Tuning a minibinder against a HEPN domain protein

The starting design was a 64-residue minibinder that laid two helices against a largely helical face of a HEPN domain-containing protein from Thermoprotei.

Target sequence: MSGEYVVRLKRRALKFLETSEKSDDPDLSTFLAEQAIQLYVKGVYYEIVGEKIRGHGIRSLLGSLSRELERNGIKHDELDRFVRERRDLLVDLEEAYTESRYGEGDYTEDKSRVFISLAKETIELLKEVERNAMD

Starting design: DNEELAKSIKFLIKVLLMVIKLYVADFDDDGSAFDPDSDEFKNFVPIVKFLLSMIKKKIEKIKQ

Backbone model:
């Protein structure tokens, strides 16, 4: 049951990321890239902590994960550095999610490609975090 | 133009069907995924609303 939840979240996240790359609509690409991050970090959080986490703020989700890694003596400096170094982009992507819910997004192709790249980097980092936690 | 709008609408419909399949295929076991209060349903609904909103906007742009 709980392992199936993690698998479902990661599968949905990766499918959304793939779809964001295929789309030629920047608003759709941006929305799906943001959702991919949210779902993937929630999956990793559940896998490591054993509890569901709620919320939509990407930085808040990553921060909560980092605090749990620290509590368990698991390496988290790379995650902390990633969030710090990409703060402005993560803020922009969080705002994109909020705006999409009110139908107000109007993103350029260039901006959507930056967000897709950010989502790829974030998910690759989360895969590394997961591997470190299991070893 | 209307041809590009039709292509965009077709892709959005494919994405909507993909989302339905991803979530409906997982509505098994105890039926909790169809529960309006479940985390999965609460996650599913906003995604569908967003996709429907995008489809509606593109349909409104189709010229007679």
């Amino acid at each position: 049951m709980s392992g199936e939840y993690v698998v479902r979240l990661k599968r949905r996240a990766l499918k959304f990321l793939e779809t964001s790359e295929k789309s030629d609509d920047p608003d759709l690409s941006t929305f799906l890239a943001e959702q991919a991050i949210q779902l993937y970090v929630k999956g990793v959080y559940y896998e490591i902590v054993g509890e569901k986490i709620r919320g939509h703020g990407i930085r808040s989700l990553l921060g909560s994960l980092s605090r749990e890694l620290e509590r368990n003596g698991i390496k988290h400096d790379e995650l902390d550095r990633f969030v710090r170094e990409r703060r402005d982009l993560l803020v922009d992507l969080e705002e994109a999610y909020t705006e999409s819910r009110y139908g107000e997004g109007d993103y350029t192709e260039d901006k959507s490609r930056v967000f897709i790249s950010l989502a790829k980097e974030t998910i690759e980092l989360l895969k590394e975090v997961e591997r470190n936690a299991m070893d | 133009d209307n041809e590009e709008l039709a292509k965009s609408i077709k892709f959005l419909i494919k994405v909507l069907l993909m989302v339905i399949k991803l979530y409906v295929a997982d509505f098994d076991d105890d039926g909790s995924a169809f529960d309006p209060d479940s985390d999965e349903f609460k996650n599913f609904v906003p995604i569908v609303k967003f996709l429907l909103s995008m489809i509606k906007k593109k349909i409104e742009k189709i010229k007679q």

None of these binders was made or tested; all structures and binding effects are predictions.

On the binder's first helix, F11, L12, V15, M18, V19, L22 and Y23 covered a strip from target L28 to R12, and D26 formed salt bridges with target R11 and R12. On the second, I47, F50 and M54 lay over target F16, F31 and L28, flanked by charged pairs. Each variant was built on the working design, the best so far, and compared with it.

The first variant combined F50W and M54F. Binder F50 had rested on target L28, F31 and S100, and M54 on target L28. When the pair was introduced, predicted binding was weakened. W50 added target D27, F54 lay against target D25 instead of L28, and the binder shifted, altering the first helix's contacts. The added bulk may have been hard to accommodate. The starting design stayed.

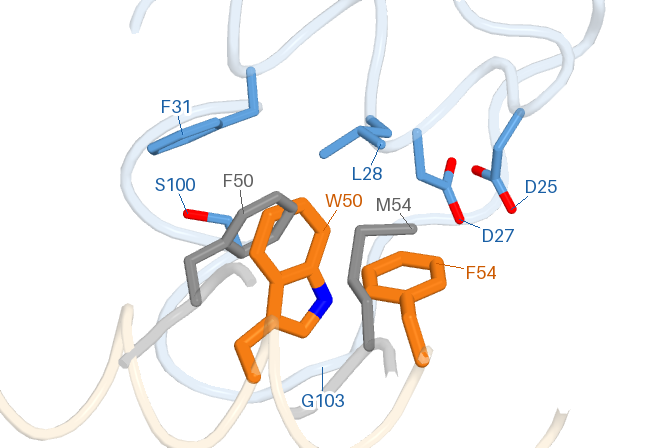
F50W and M54F beside target D25, L28 and F31, with old side chains gray, new ones orange and target residues blue. Only one of the repeated predictions is pictured each time, with dashes for its possible hydrogen bonds; the text counts only contacts that most of the models share.

F50W was next paired with S53A, at a serine with no stable target contact. Introduced into the working design, they produced a predicted loss in binding. W50 reached target D27 and R101 and hydrogen-bonded to the S100 backbone, while A53 stayed free. The binder again moved, parting its L12 from target L28, which may have offset the gains.

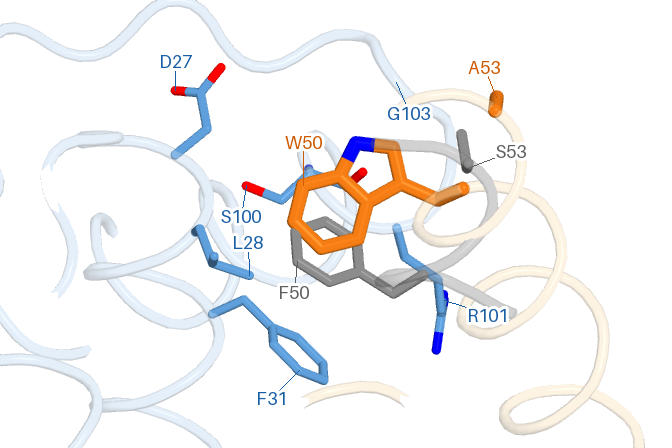
F50W and S53A near target D27, F31, S100 and R101.

F50M came with K57A, at a lysine that had hydrogen-bonded to the backbone of target G103. Once both were made, the modelled interaction was severely undermined. M50 retained only target F31, A57 made no lasting contact, and binder E40 lost its salt bridges to target R8 and R12. The second helix had apparently lost support at several points.

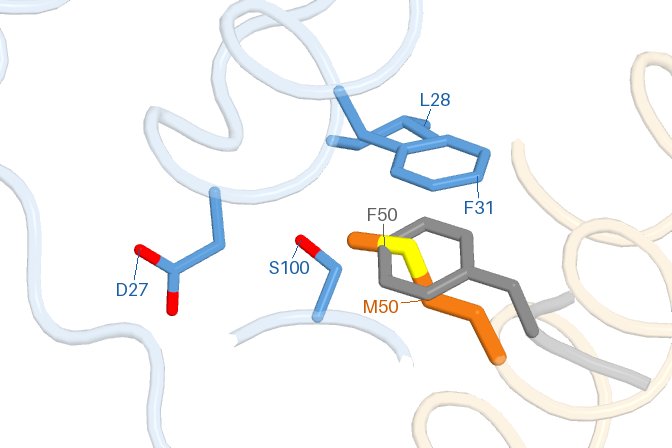
F50M near target L28, F31 and S100.

Another variant carried F11W, L12S, I47V and K58R. Binder F11 had touched target K22, S23 and L28; L12, target L28; I47, target F16, F31 and Q35; and K58, target D25. Bearing these mutations, the binder was predicted to bind far less strongly. W11 gained a hydrogen bond to target D24 and R58 a salt bridge to target D27. However, W11 left target L28, S12 only grazed it, and V47 kept just target F31. Polar gains probably could not replace hydrophobic burial.

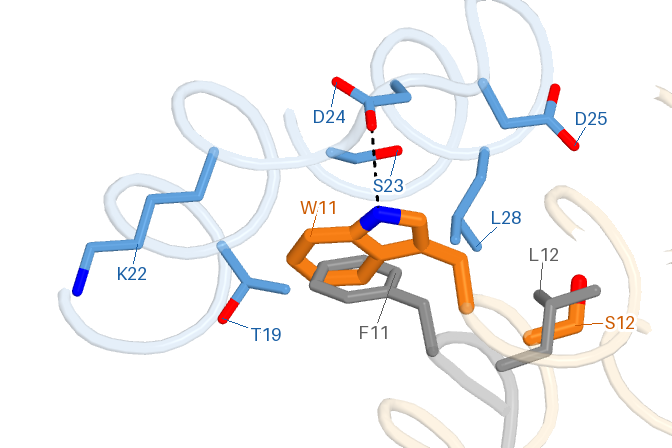
F11W and L12S near target K22, D24 and L28.

D29E and D30E changed aspartates without steady partners, while I47M and F50G changed the residues covering target F31. When all four were introduced, computed binding was weakened. M47 kept the isoleucine's partners and E30 paired with target R8, though near the like-charged target E4. Glycine, having no side chain, gave up most of the packing at binder position 50, a plausible cost.

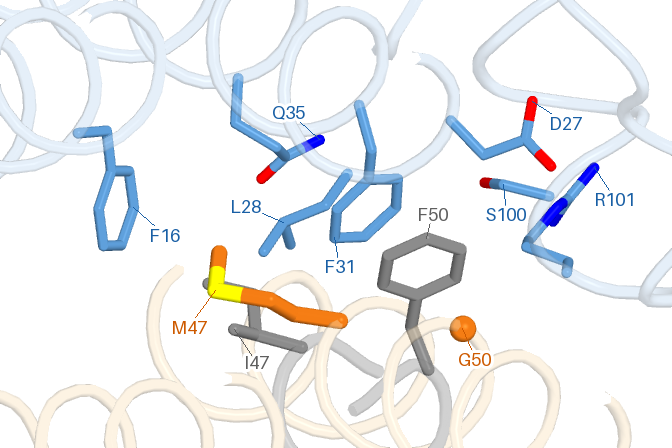
I47M and F50G near target F16, F31 and Q35.

V15F, D29L, D39T and N43G were tried together. Binder V15 had touched target T19, D29 had been free, D39 had paired with target R54, and N43 had brushed target Q35 and L39. The set produced a large loss in predicted binding. F15 added target F16 and L32, but binder M18 lost target F16 and L22 lost target K15, suggesting that the ring displaced its neighbors. T39 also gave up the salt bridge.

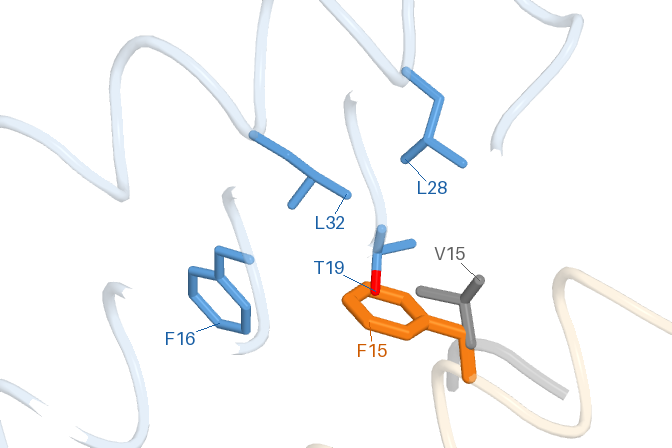
V15F among target F16, T19 and L32.

D29K and D30N were combined with E40G and M54Y. Of the old residues, E40 had paired with target R8 and R12, and M54 had touched target L28. Once these mutations were made, the predicted interaction was greatly undermined. The binder could not be placed reliably, so contacts offered no explanation, though removing acids near target arginines may have hurt.

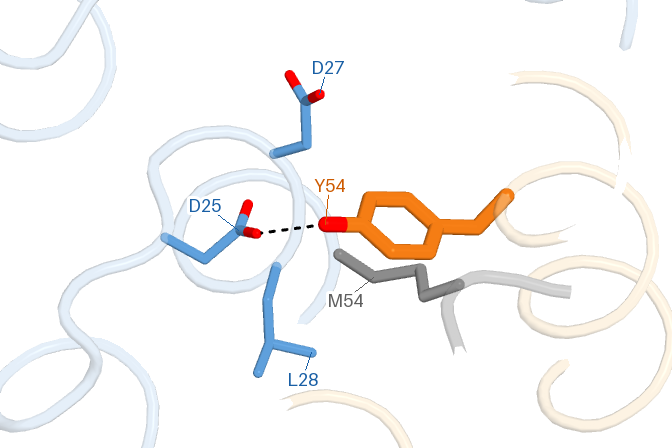
M54Y with target D25, D27 and L28.

P46H, at a proline without a steady contact, was paired with M54F, at the methionine on target L28. Bearing both, the binder was predicted to bind more strongly, and it became the working design. H46 settled against target F31 and Y97, F54 spanned target D25, D27 and L28, and binder Y23 gained target F16. The rings seemed to widen the interface without moving the binder, although neither could be credited alone.

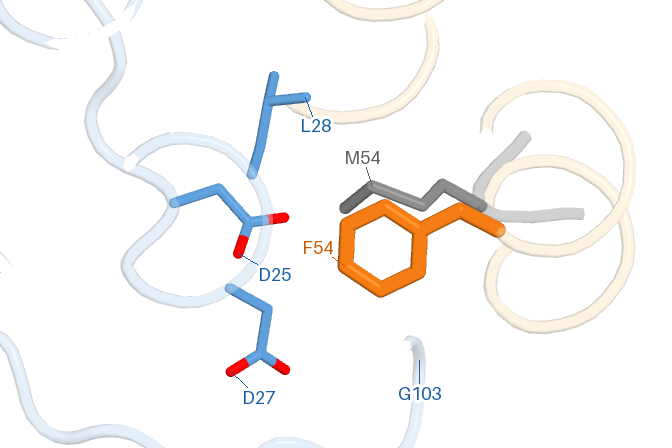
M54F beside target D25, D27 and L28.

S8Y, Y23V, D30E and F54H followed. Binder S8 had grazed target D25, Y23 had covered target R12 and F16, D30 now paired with target R8, and F54 lay on target D25, D27 and L28. When the four were introduced, predicted binding was sharply weakened. Y8 and H54 hydrogen-bonded to target D25 and E30 kept the salt bridge, but the packing of both replaced rings largely vanished, which probably mattered more.

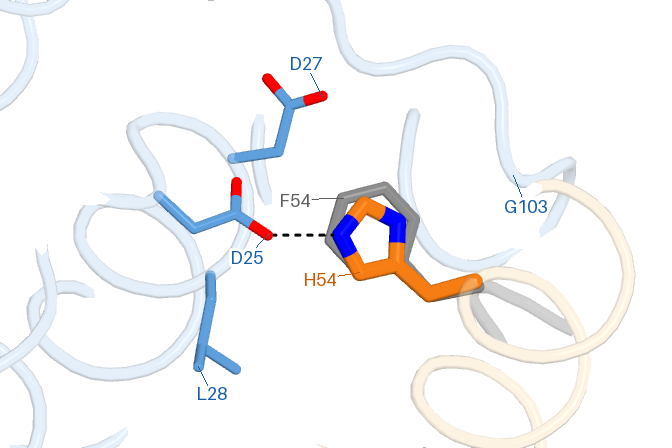
F54H beside target D25, D27 and L28.

D39E and F50W changed an aspartate paired with target R54 and a phenylalanine now resting only on target F31. Introduced into the working design, they produced a large predicted loss in binding. W50 added target D27, L28 and S100, but E39 found no partner despite keeping the charge. The binder shifted and its L22 left target R12 and K15, so local gains apparently came at the first helix's expense.

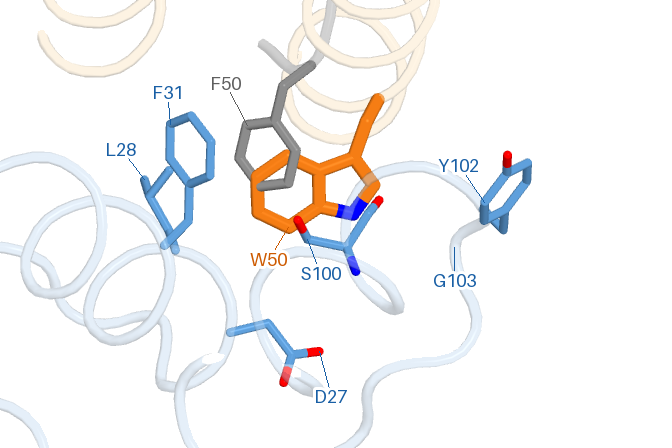
F50W near target D27, L28, F31 and S100.

Y23W, D39Y, I47F and F54K all altered interface residues: Y23 and I47 had shared target F16, D39 had held target R54, and F54 had covered target D25, D27 and L28. Once they were made, the modelled interaction was badly undermined. F47 broadened its contacts and K54 formed salt bridges with both target aspartates. Yet W23 lost contact, and Y39 leaned on target R54 and H56 without a charge pair, losses that may have dominated.

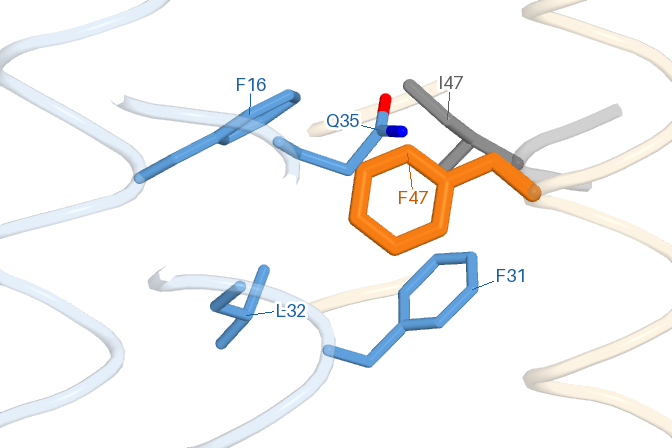
I47F among target F16, F31, L32 and Q35.

Next came L12I, L22V, D26E and K57R. Binder L12 had touched target L28; L22, target R12, K15 and F16; D26, target R8, R11 and R12; and K57, target E104. Bearing these mutations, the binder was expected to bind much less strongly. It repositioned, with V22 on target F16 and L39, E26 paired with target R54, and I12 and R57 unengaged. Each mutation preserved chemical class, so length and shape evidently mattered too.

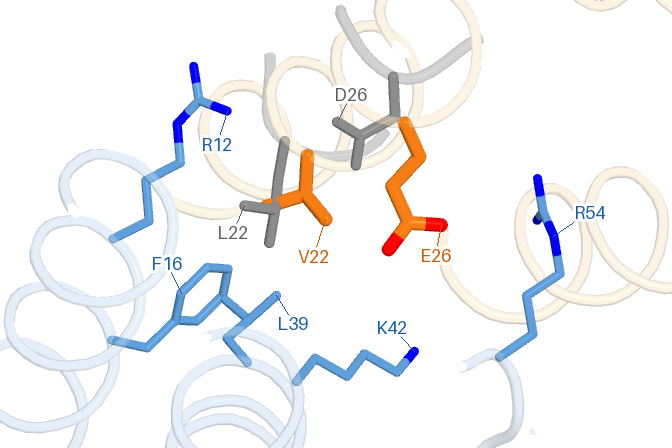
L22V and D26E near target R12, F16, L39 and R54, with the old binder overlaid on the new pose.

E4K, S8Q, F50W and K57R formed another variant. Binder E4 had been free, S8 had brushed target D25, F50 had touched target F31, and K57 had paired with target E104. When these were introduced, predicted binding was improved, and this became the working design. K4 stayed free and Q8 only skimmed the target. W50 covered target D27, L28, F31 and Y102, while R57 lay against that tyrosine and hydrogen-bonded to its backbone. Both mutations had appeared separately in poorer variants; together they may have cooperated around target Y102, though no variant isolated the pair.

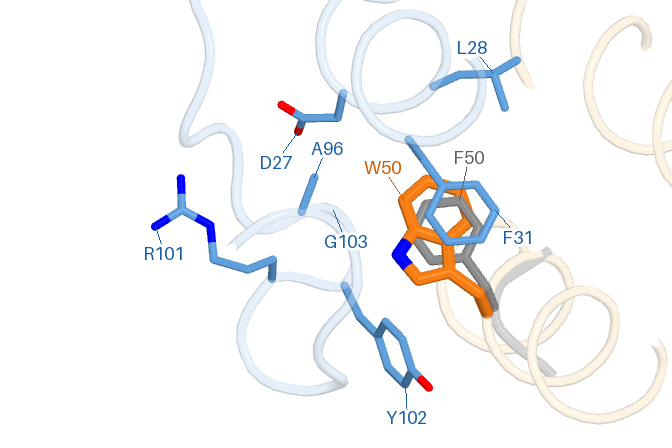
F50W among target D27, L28, F31 and Y102.

E40L and S53A replaced a glutamate that touched target Y5 and paired with R8 and R12, and a serine now against target Y102. Introduced into the working design, they produced a loss in computed binding. A53 kept its contact, while L40 rested on target Y5 and L9 but could form no salt bridges, the likelier cause.

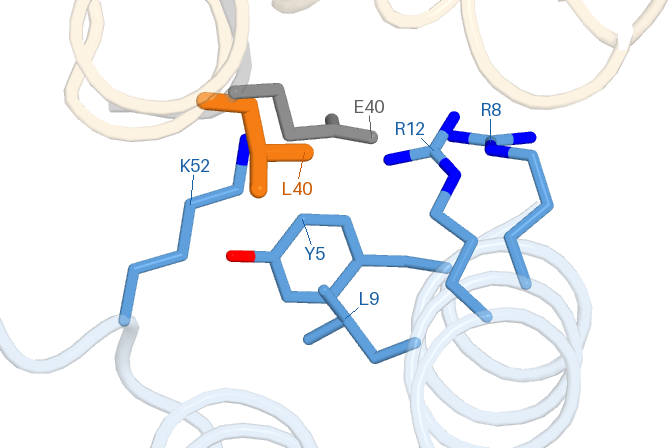
E40L near target Y5, R8, L9 and R12.

A33E changed an unengaged loop alanine, and N43T an asparagine now hydrogen-bonded to target Q35. Once both were made, the predicted interaction was undermined. E33 paired with target R8 and R12, but binder E40 left them for target K52. T43 lost the hydrogen bond, and binder H46 lost its own to the target Y97 backbone. The new acid seemingly just took over an existing role.

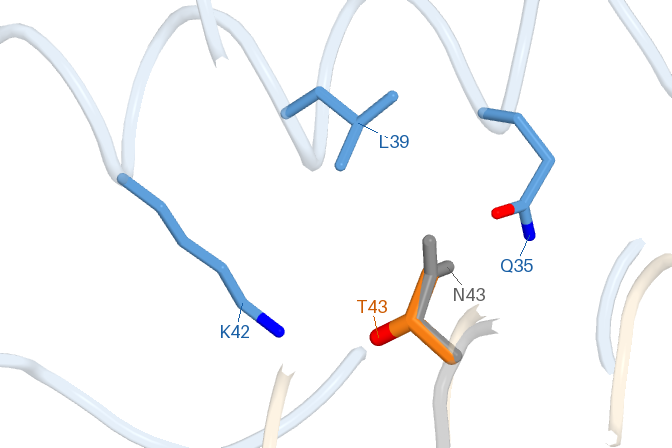
N43T near target Q35, L39 and K42.

M18S, L22R, D26W and F54I were also combined. Binder M18 had touched target K15 and F16; L22, target R12 and K15; D26, target R8, R11 and R12; and F54, target D25, D27 and G103. Bearing these mutations, the binder was predicted to bind far less strongly. It shifted, S18 lost contact, W26 kept only target R8, and I54 only target D27. R22 sat beside target R12, probably adding repulsion where salt bridges had been removed.

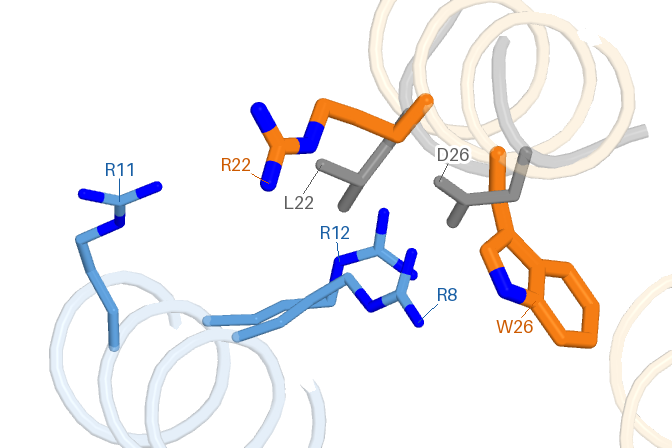
L22R and D26W near target R8, R11 and R12, with the old binder overlaid on the new pose.

The best design overall carried E4K, S8Q, P46H, F50W, M54F and K57R. Its interface was modelled with confidence, and its predicted binding was far better than at the start.

Final design: DNEKLAKQIKFLIKVLLMVIKLYVADFDDDGSAFDPDSDEFKNFVHIVKWLLSFIKRKIEKIKQ

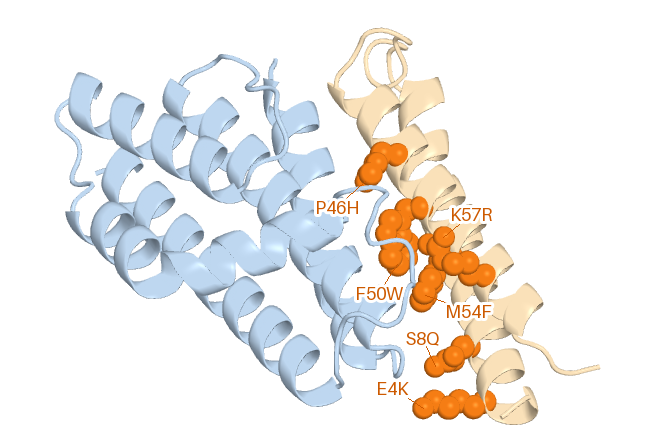
The final complex, with the target pale blue, the binder pale orange and side chains changed from the start as orange spheres.

The predictions favored a binder that covered target F16, L28 and F31 with well-fitting, largely hydrophobic side chains: F11, L12, M18, V19, Y23 and I47, with L22 alongside on target R12 and K15. They favored acids at D26 and E40 facing the target's arginine cluster, and the best design also kept D39, N43 and K58 as polar partners for target K42, Q35 and D25. Gains came with rings at binder positions 46, 50 and 54 and an arginine at 57, extending contact to target Y97 and Y102, though tryptophan at 50 was favored only in the variant that also carried R57. Because mutations came in groups, these assignments remained inferences. The predictions disfavored shrinking the hydrophobic contacts, trading them for polar ones, removing acids or adding positive charge near the target arginines, and combinations that moved the first helix out of place.